# Fitting a minibinder to a NO VEIN C-terminal domain protein

A surface that mixes exposed hydrophobic groups with charged side chains poses a chemical problem: a binder must cover the oily parts without stranding the polar ones away from water. Here that surface belongs to the Protein NO VEIN C-terminal domain-containing protein from Actinomycetes, and its partner is a helical, 93-residue minibinder. All structures and binding outcomes below are computed predictions, not assay results.

Target sequence: MDERIRASRRQETNLARAVGGRRTSGSGNGWAVKNDVRNEKWSIECKTTSKQSYSLTHKALVAAEKNALLDFRTMAFAVEMCGRTWVVLSYETFASLIEEH

Starting binder: DLEELRRLLKELIEKLKESGNEKGARRIKRMYLYLLGSVTHEAFEVVKEALARMNTRGFTKEQKRLVKEIRKALSKLEKIAKRAEERRRRMRQ

A model of the two together, with the target as the first chain:
């Protein structure tokens, strides 16, 4: 039980540092739902698992994207599996980033 | 229709860039990209809420006019999408 909470907090802290951002304060306290980590431009939902797979759902991605848009930020969905973080973006976000480079 | 909404959003993005308002342009672009991926009534409602939360005080008169037209288009599309979704749900019953 506590191990999953600690892993989630560790993931969020590490990701926040990596993107020059912060863990979202007050998330999940009943007022407004926000994603787990944000910086100036990005709102990042974080998941971690001890398994080698994660069941990514459309519903979870849509919820994270809504939260990001209402926070005037771009959504990223970060999944840590086996100690490595993978990032899921919408196709539209990815294409936009490619066009900018 | 949806293509008109997308065109208005693109025009607003360009007008904001032209006036040096890069932050505003980025915020509108995120709305545009969001609506490329989703056209449900919930998506239109979310964009409408995001637009309502956005500070447009520094927008030019033309930019504010575009925001007004975008808001109108979002409201119309939200209603159309909601009715279509309700019809499909009833037909499955």
């Amino acid at each position: 039980m506590d191990e999953r909470i600690r892993a989630s907090r560790r993931q969020e802290t590490n990701l926040a540092r990596a993107v020059g951002g912060r863990r979202t304060s007050g998330s999940g306290n009943g007022w407004a739902v926000k994603n787990d980590v944000r910086n100036e431009k990005w709102s990042i939902e974080c998941k971690t698992t001890s398994k080698q797979s994660y069941s990514l759902t459309h519903k979870a991605l849509v919820a994270a994207e809504k939260n990001a848009l209402l926070d005037f930020r771009t959504m990223a969905f970060a999944v840590e599996m086996c100690g490595r973080t993978w990032v899921v973006l919408s196709y539209e976000t990815f294409a936009s980033l490619i066009e900018e480079h | 229709d949806l293509e008109e909404l997308r065109r208005l959003l693109k025009e607003l993005i360009e007008k904001l860039k032209e006036s040096g308002n890069e932050k505003g342009a980025r915020r509108i672009k995120r709305m545009y990209l969001y609506l490329l991926g989703s056209v449900t009534h919930e998506a239109f409602e979310v964009v409408k809420e995001a637009l309502a939360r956005m500070n447009t005080r520094g927008f030019t008169k033309e930019q504010k006019r575009l925001v007004k037209e975008i808001r109108k288009a979002l409201s119309k599309l939200e209603k159309i999408a909601k009715r279509a979704e309700e019809r499909r749900r009833r037909m499955r019953q």

Each candidate makes one or two swaps in the parent, meaning the best design so far. Swaps carry forward only if they improve on it.

## Around target Phe72

Problem: Binder loop residue Met54 rests against target Phe72. In which direction does M54F push predicted binding?

Solution: Downward. Phe54 still meets Phe72, and binder Arg26 gains a salt bridge to target Glu40, so the contacts do not explain the decline.

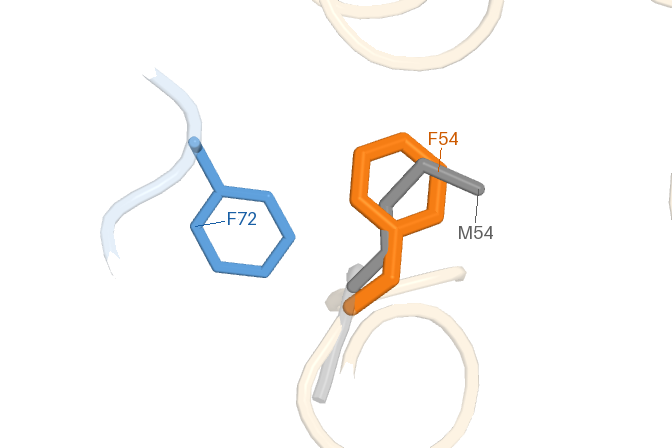
M54F beside target Phe72, with the old side chain gray, the new one orange and the target blue. Each close-up shows one of several predicted models, with close polar atoms joined by dashes; the text follows the consensus of the predictions, so the two can differ.

Problem: Arg53, on binder helix 3, lies against target Leu70 and Phe72. What is the predicted binding consequence of R53Y?

Solution: Reduced binding. Tyr53 keeps Phe72 but loses Leu70, suggesting that a rigid ring cannot span the pair as flexible arginine does.

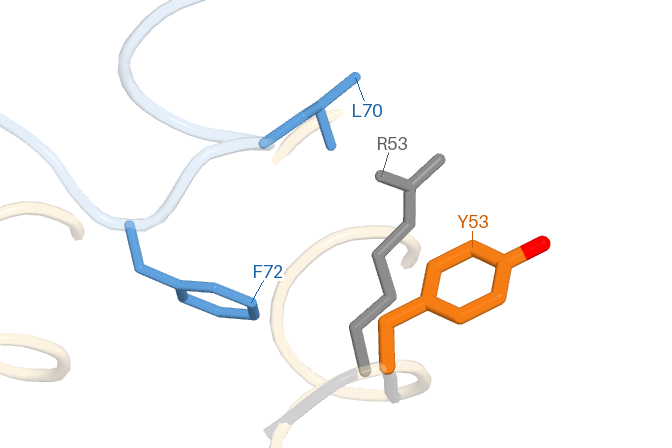
R53Y with target Leu70 and Phe72.

Problem: Arg30, on binder helix 2, contacts target Phe72 and Arg73 and hydrogen-bonds to Thr74 and the Phe72 backbone. Does modelled binding go down after R30E?

Solution: No, it stays about level, and the parent stands. Glu30 touches only Thr74, keeping a hydrogen bond there. Nearby positive charges on the target may compensate for the lost contacts.

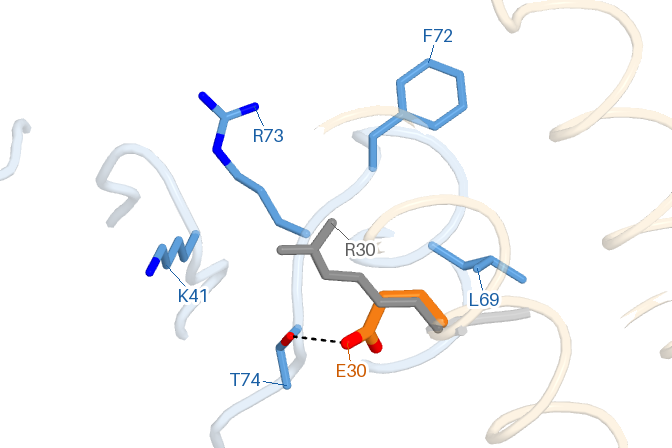
R30E with target Phe72, Arg73 and Thr74.

Problem: Met31, on binder helix 2, grazes target Leu69. Is M31F a predicted gain, loss or wash?

Solution: A wash, so the swap is dropped. Phe31 settles against target Leu69 and Phe72, while binder Val46 reaches Leu69 and binder Arg53 reaches target Trp31. Extra contact need not improve a design.

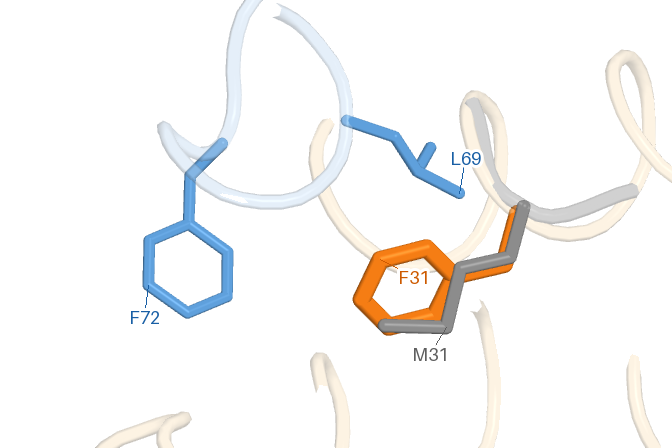
M31F with target Leu69 and Phe72.

## Facing target Glu92 and Ser96

Problem: Binder loop residue Leu36 just brushes target Glu92. Is L36W expected to weaken or strengthen the grip?

Solution: It greatly weakens the predicted grip. Trp36 presses against Glu92, perhaps screening the carboxylate from water.

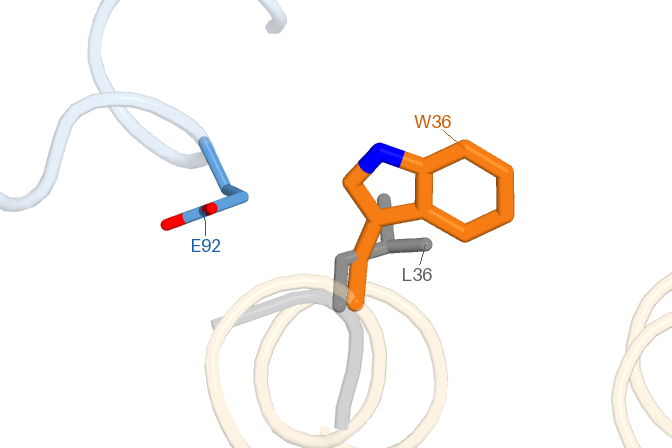
L36W with target Glu92.

Problem: On binder helix 2, Lys29 hydrogen-bonds to target Ser96 and forms a salt bridge with Glu100, while binder Leu33 skims target Glu92 and Ser96. Which way does K29R/L33F push computed binding?

Solution: Sharply downward. Arg29 finds no steady partner, and Phe33 makes only the same glancing contacts. Binder Arg26 no longer sits near the like-charged target Lys41, but losing Lys29's bonds plausibly outweighs that relief. Neither swap is tested alone.

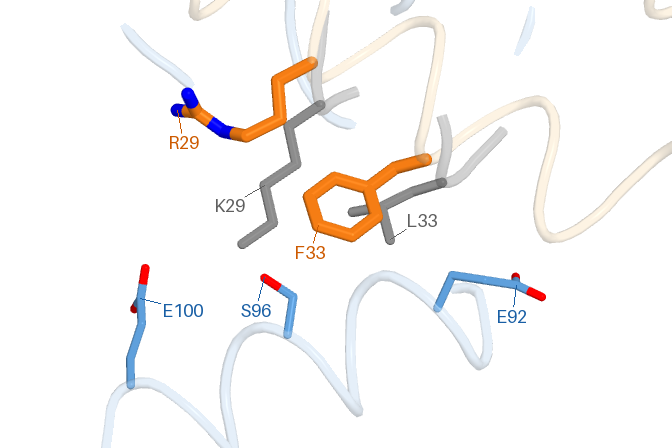
K29R/L33F with target Glu92, Ser96 and Glu100.

Problem: The next candidate changes only binder Leu33, with its light touch on target Glu92 and Ser96. What does L33S do to predicted binding?

Solution: It reduces it greatly. Ser33 grazes only Glu92, and binder Arg26 again parts from target Lys41. These small changes explain little; serine's poor fit to helices may matter more.

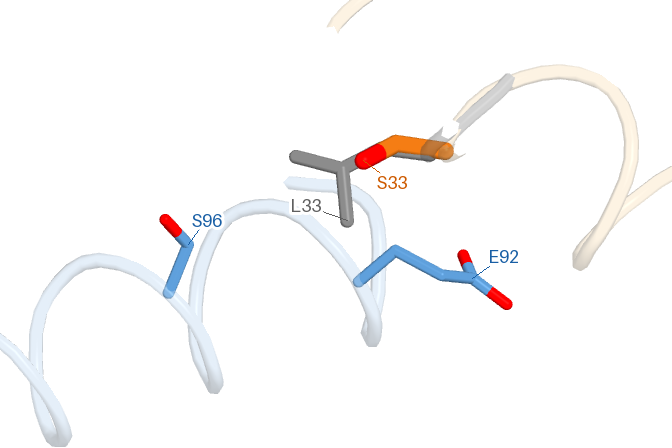
L33S with target Glu92 and Ser96.

## Along target Leu69 and its neighbors

Problem: Arg27, on binder helix 2, leans on target Phe72, and Ala50, on binder helix 3, scarcely reaches target Leu69, Leu70 and Phe72. Does predicted binding fall with R27W/A50W?

Solution: Yes, steeply. The candidate cannot be placed reliably on the target, so its contacts are unknown. Two large rings may crowd the interface, though either could be responsible.

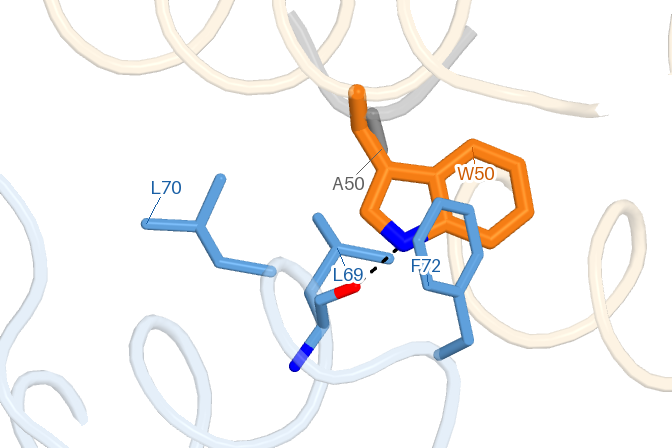
A50W with target Leu69, Leu70 and Phe72.

Problem: Tyr34, on binder helix 2, covers target Glu65 and Leu69, and Val47, on binder helix 3, brushes that leucine. Is Y34P/V47M a computed gain, loss or wash?

Solution: A large loss, with no trustworthy bound arrangement. Proline removes the aromatic ring and lacks the backbone NH that a helix needs, making it the likelier cause, although the swaps are not separated.

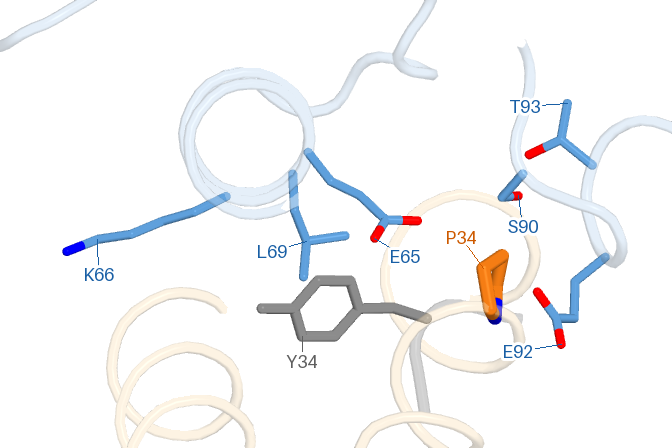
Y34P laid onto the parent's pose, with target Glu65, Lys66 and Leu69.

Problem: Binder Ala50 sits just within reach of target Leu69, Leu70 and Phe72. Does A50N weaken or strengthen the modelled grip?

Solution: It weakens it severely. Asn50 contacts Leu69 and Phe72 and hydrogen-bonds to the Leu69 backbone, but binder Arg53 loses target Leu70. Burying an amide among oily groups probably costs more than the bond repays.

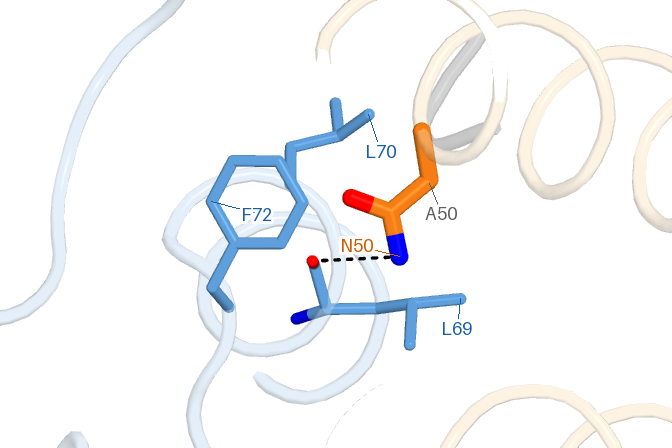
A50N with target Leu69, Leu70 and Phe72.

Problem: Binder Arg27 lies against target Phe72. In which direction does R27Q push predicted binding?

Solution: Upward, and this candidate becomes the parent. Gln27 keeps Phe72 and hydrogen-bonds to the target's Leu69 backbone. Binder Arg26 pairs with target Glu40, binder Arg30 bonds to the target's Lys41 backbone, and binder Ala50 settles onto Leu69, although binder Met54 leaves Phe72. The shorter, neutral side chain may let the helices seat better.

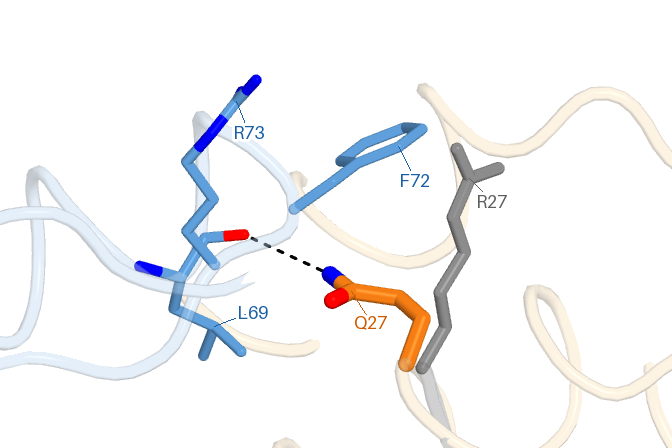
R27Q with target Leu69, Phe72 and Arg73.

Problem: Binder Arg30 now hydrogen-bonds to target Thr74 and the Lys41 and Phe72 backbones, while contacting Phe72 and Arg73. Binder Arg53 spans target Leu70 and Phe72. What is the predicted consequence of R30T/R53L?

Solution: Reduced binding. Thr30 contacts only Arg73, and Leu53 hardly reaches Phe72. Binder Met31 and Met54 gain Phe72, but target Leu69 loses its bond to binder Gln27 and its packing with Ala50. Since R30E is tolerated and R53Y is not, losing Arg53 may matter more, though this pair cannot settle it.

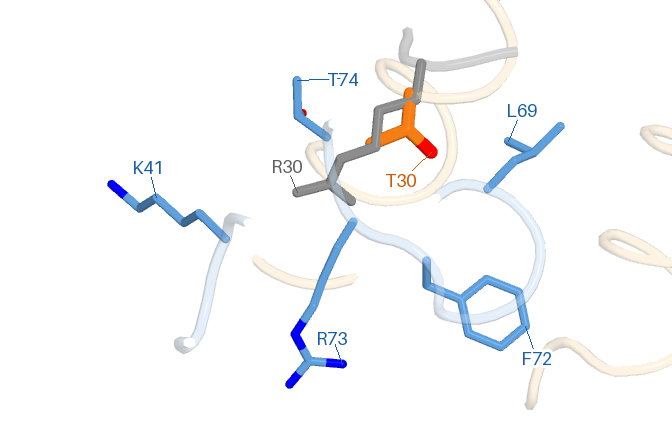
R30T with target Lys41, Phe72, Arg73 and Thr74.

Problem: On binder helix 3, Val46 rests on target Lys66, and Glu49 on target Leu70. Does computed binding go down with V46D/E49V?

Solution: Yes, a long way. Asp46 forms a salt bridge with Lys66 and Val49 keeps Leu70, but binder Gln27 loses its backbone bond and binder Arg53 loses Leu70. Both new residues suit helices rather poorly, so together they may shift helix 3.

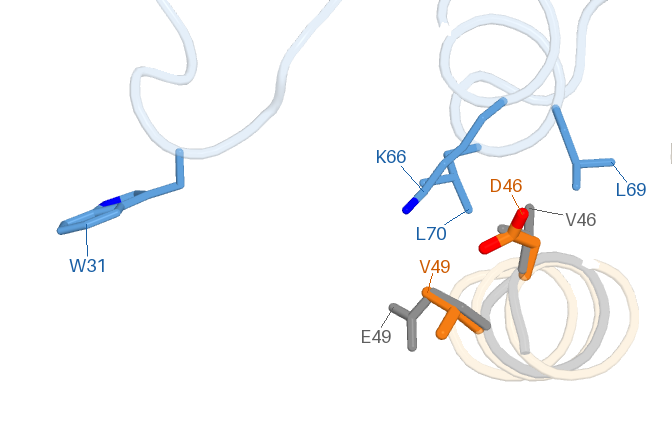
V46D/E49V with target Trp31, Lys66, Leu69 and Leu70.

Problem: This candidate alters only binder Glu49, which lies along target Leu70. Is E49N a predicted gain, loss or wash?

Solution: A loss. Asn49 only skims Leu70, suggesting that glutamate's longer carbon stem provides useful packing.

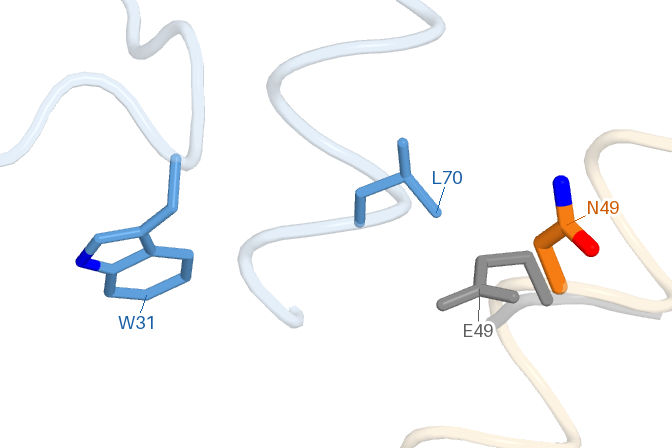
E49N with target Trp31 and Leu70.

## The binder's loops and helix 2

Problem: In the current parent, binder Leu36 sits against target Glu92. Should L36Y weaken or strengthen the predicted grip?

Solution: It weakens it. Tyr36 makes only faint contact with Glu92. As with tryptophan, a large ring seems a poor partner for this carboxylate.

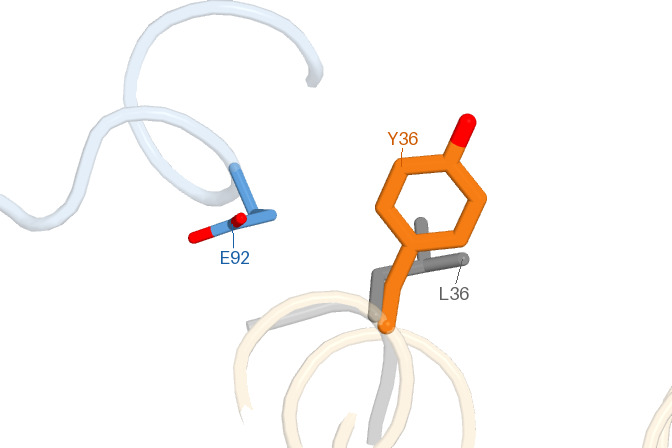
L36Y with target Glu92.

Problem: Binder Leu33 and Leu36 both rest on target Glu92. Which way does L33H/L36N push modelled binding?

Solution: Upward, so both swaps join R27Q in the parent. His33 stays against Glu92, and Asn36 hydrogen-bonds to it. Binder Tyr34 extends onto target Val62 and Lys66, and binder Arg30 bonds to the target's Arg73 backbone. Binder Arg26 gives up target Glu40 and Lys41, and binder Lys29 loses its bond to target Ser96. Polar neighbors probably suit the carboxylate better than leucines do, but neither swap can be credited alone.

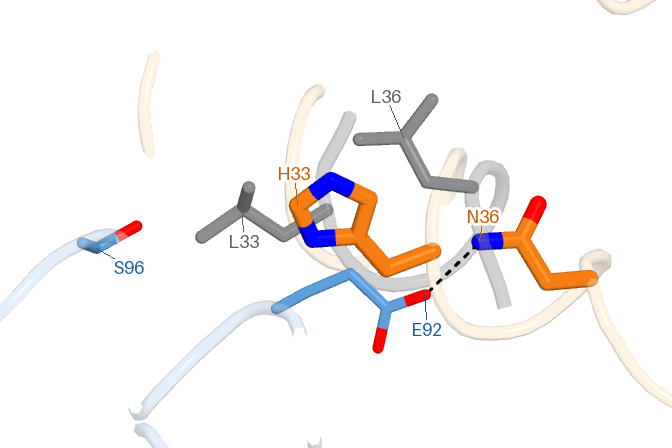
L33H/L36N with target Glu92 and Ser96.

Problem: Binder Met31 grazes target Leu69, and in this parent binder Met54 again contacts target Phe72. What does M31I/M54V mean for predicted binding?

Solution: A large reduction. Ile31 brushes Leu69 and Phe72, and Val54 keeps Phe72. Binder Arg30 gains packing against Phe72 but loses its bonds to the target's Phe72 and Arg73 backbones, and binder Gln27 loses its bond too. The branched side chains may nudge helix 2 out of alignment.

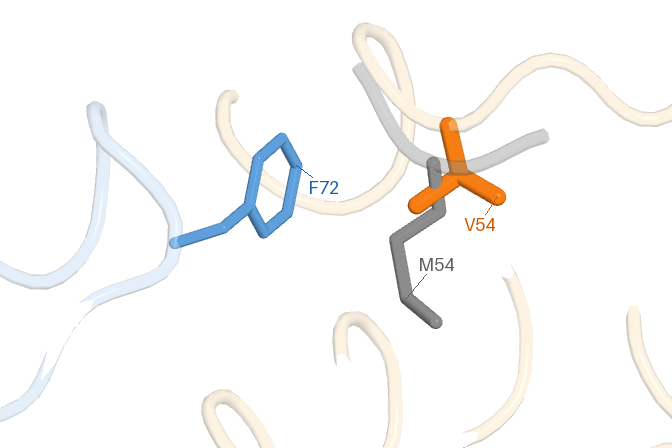
M54V with target Phe72.

Problem: Binder Met54, on target Phe72, is now swapped alone. Does expected binding go down with M54V?

Solution: Yes, though less than with the pair. Val54 still meets Phe72, but binder Glu42 loses its salt bridge to target Lys66. The backbone bonds survive, implicating M31I in the previous candidate's extra damage. With phenylalanine also faring worse here, methionine's flexibility may be what counts.

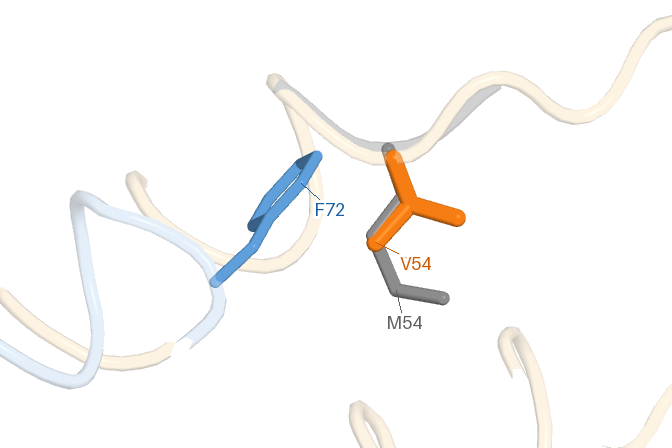
M54V with target Phe72.

## What this target wants

The best design overall is R27Q/L33H/L36N, which has a confidently modelled interface and better predicted binding than the start.

Final binder: DLEELRRLLKELIEKLKESGNEKGARQIKRMYHYLNGSVTHEAFEVVKEALARMNTRGFTKEQKRLVKEIRKALSKLEKIAKRAEERRRRMRQ

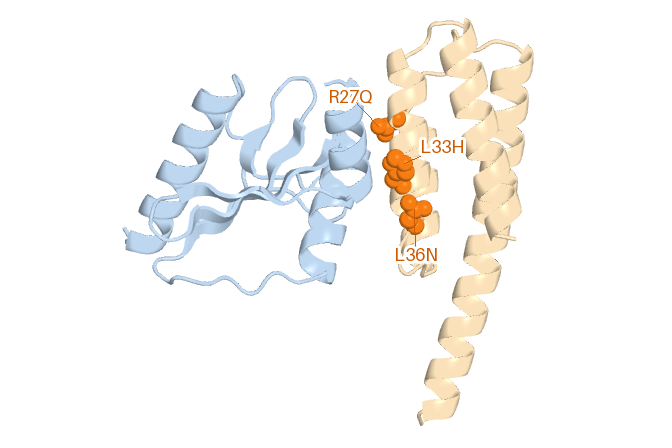
The final complex, with the target pale blue, the binder pale orange and side chains that differ from the start as orange spheres.

The predictions favor covering target Leu69, Leu70 and Phe72 with a small binder Ala50 flanked by long, flexible Glu49, Arg53 and Met54. Binder Tyr34 spreads over target Val62, Glu65, Lys66 and Leu69. Binder Glu45, Val46 and Glu49 gather against target Trp31, and binder Glu42 pairs with target Lys66.

They also favor well-placed hydrogen bonds: binder Gln27 to the target's Leu69 backbone, and binder Arg53 to its Trp31 and Leu70 backbones. Binder Arg30 bonds along target residues 72 to 74, although glutamate does about as well in the starting design. Beside target Glu92, the preference is for binder His33 and Asn36 together.

On the binder, the predictions argue against large rings at 36, 53 and 54, serine at 33, asparagine at 49 or 50, and valine at 54. Proline at 34, tryptophans at 27 and 50, and aspartate at 46 also look risky, though they appear only in paired swaps. A new hydrogen bond or salt bridge is not enough by itself, so weigh it against what the rest of the interface gives up.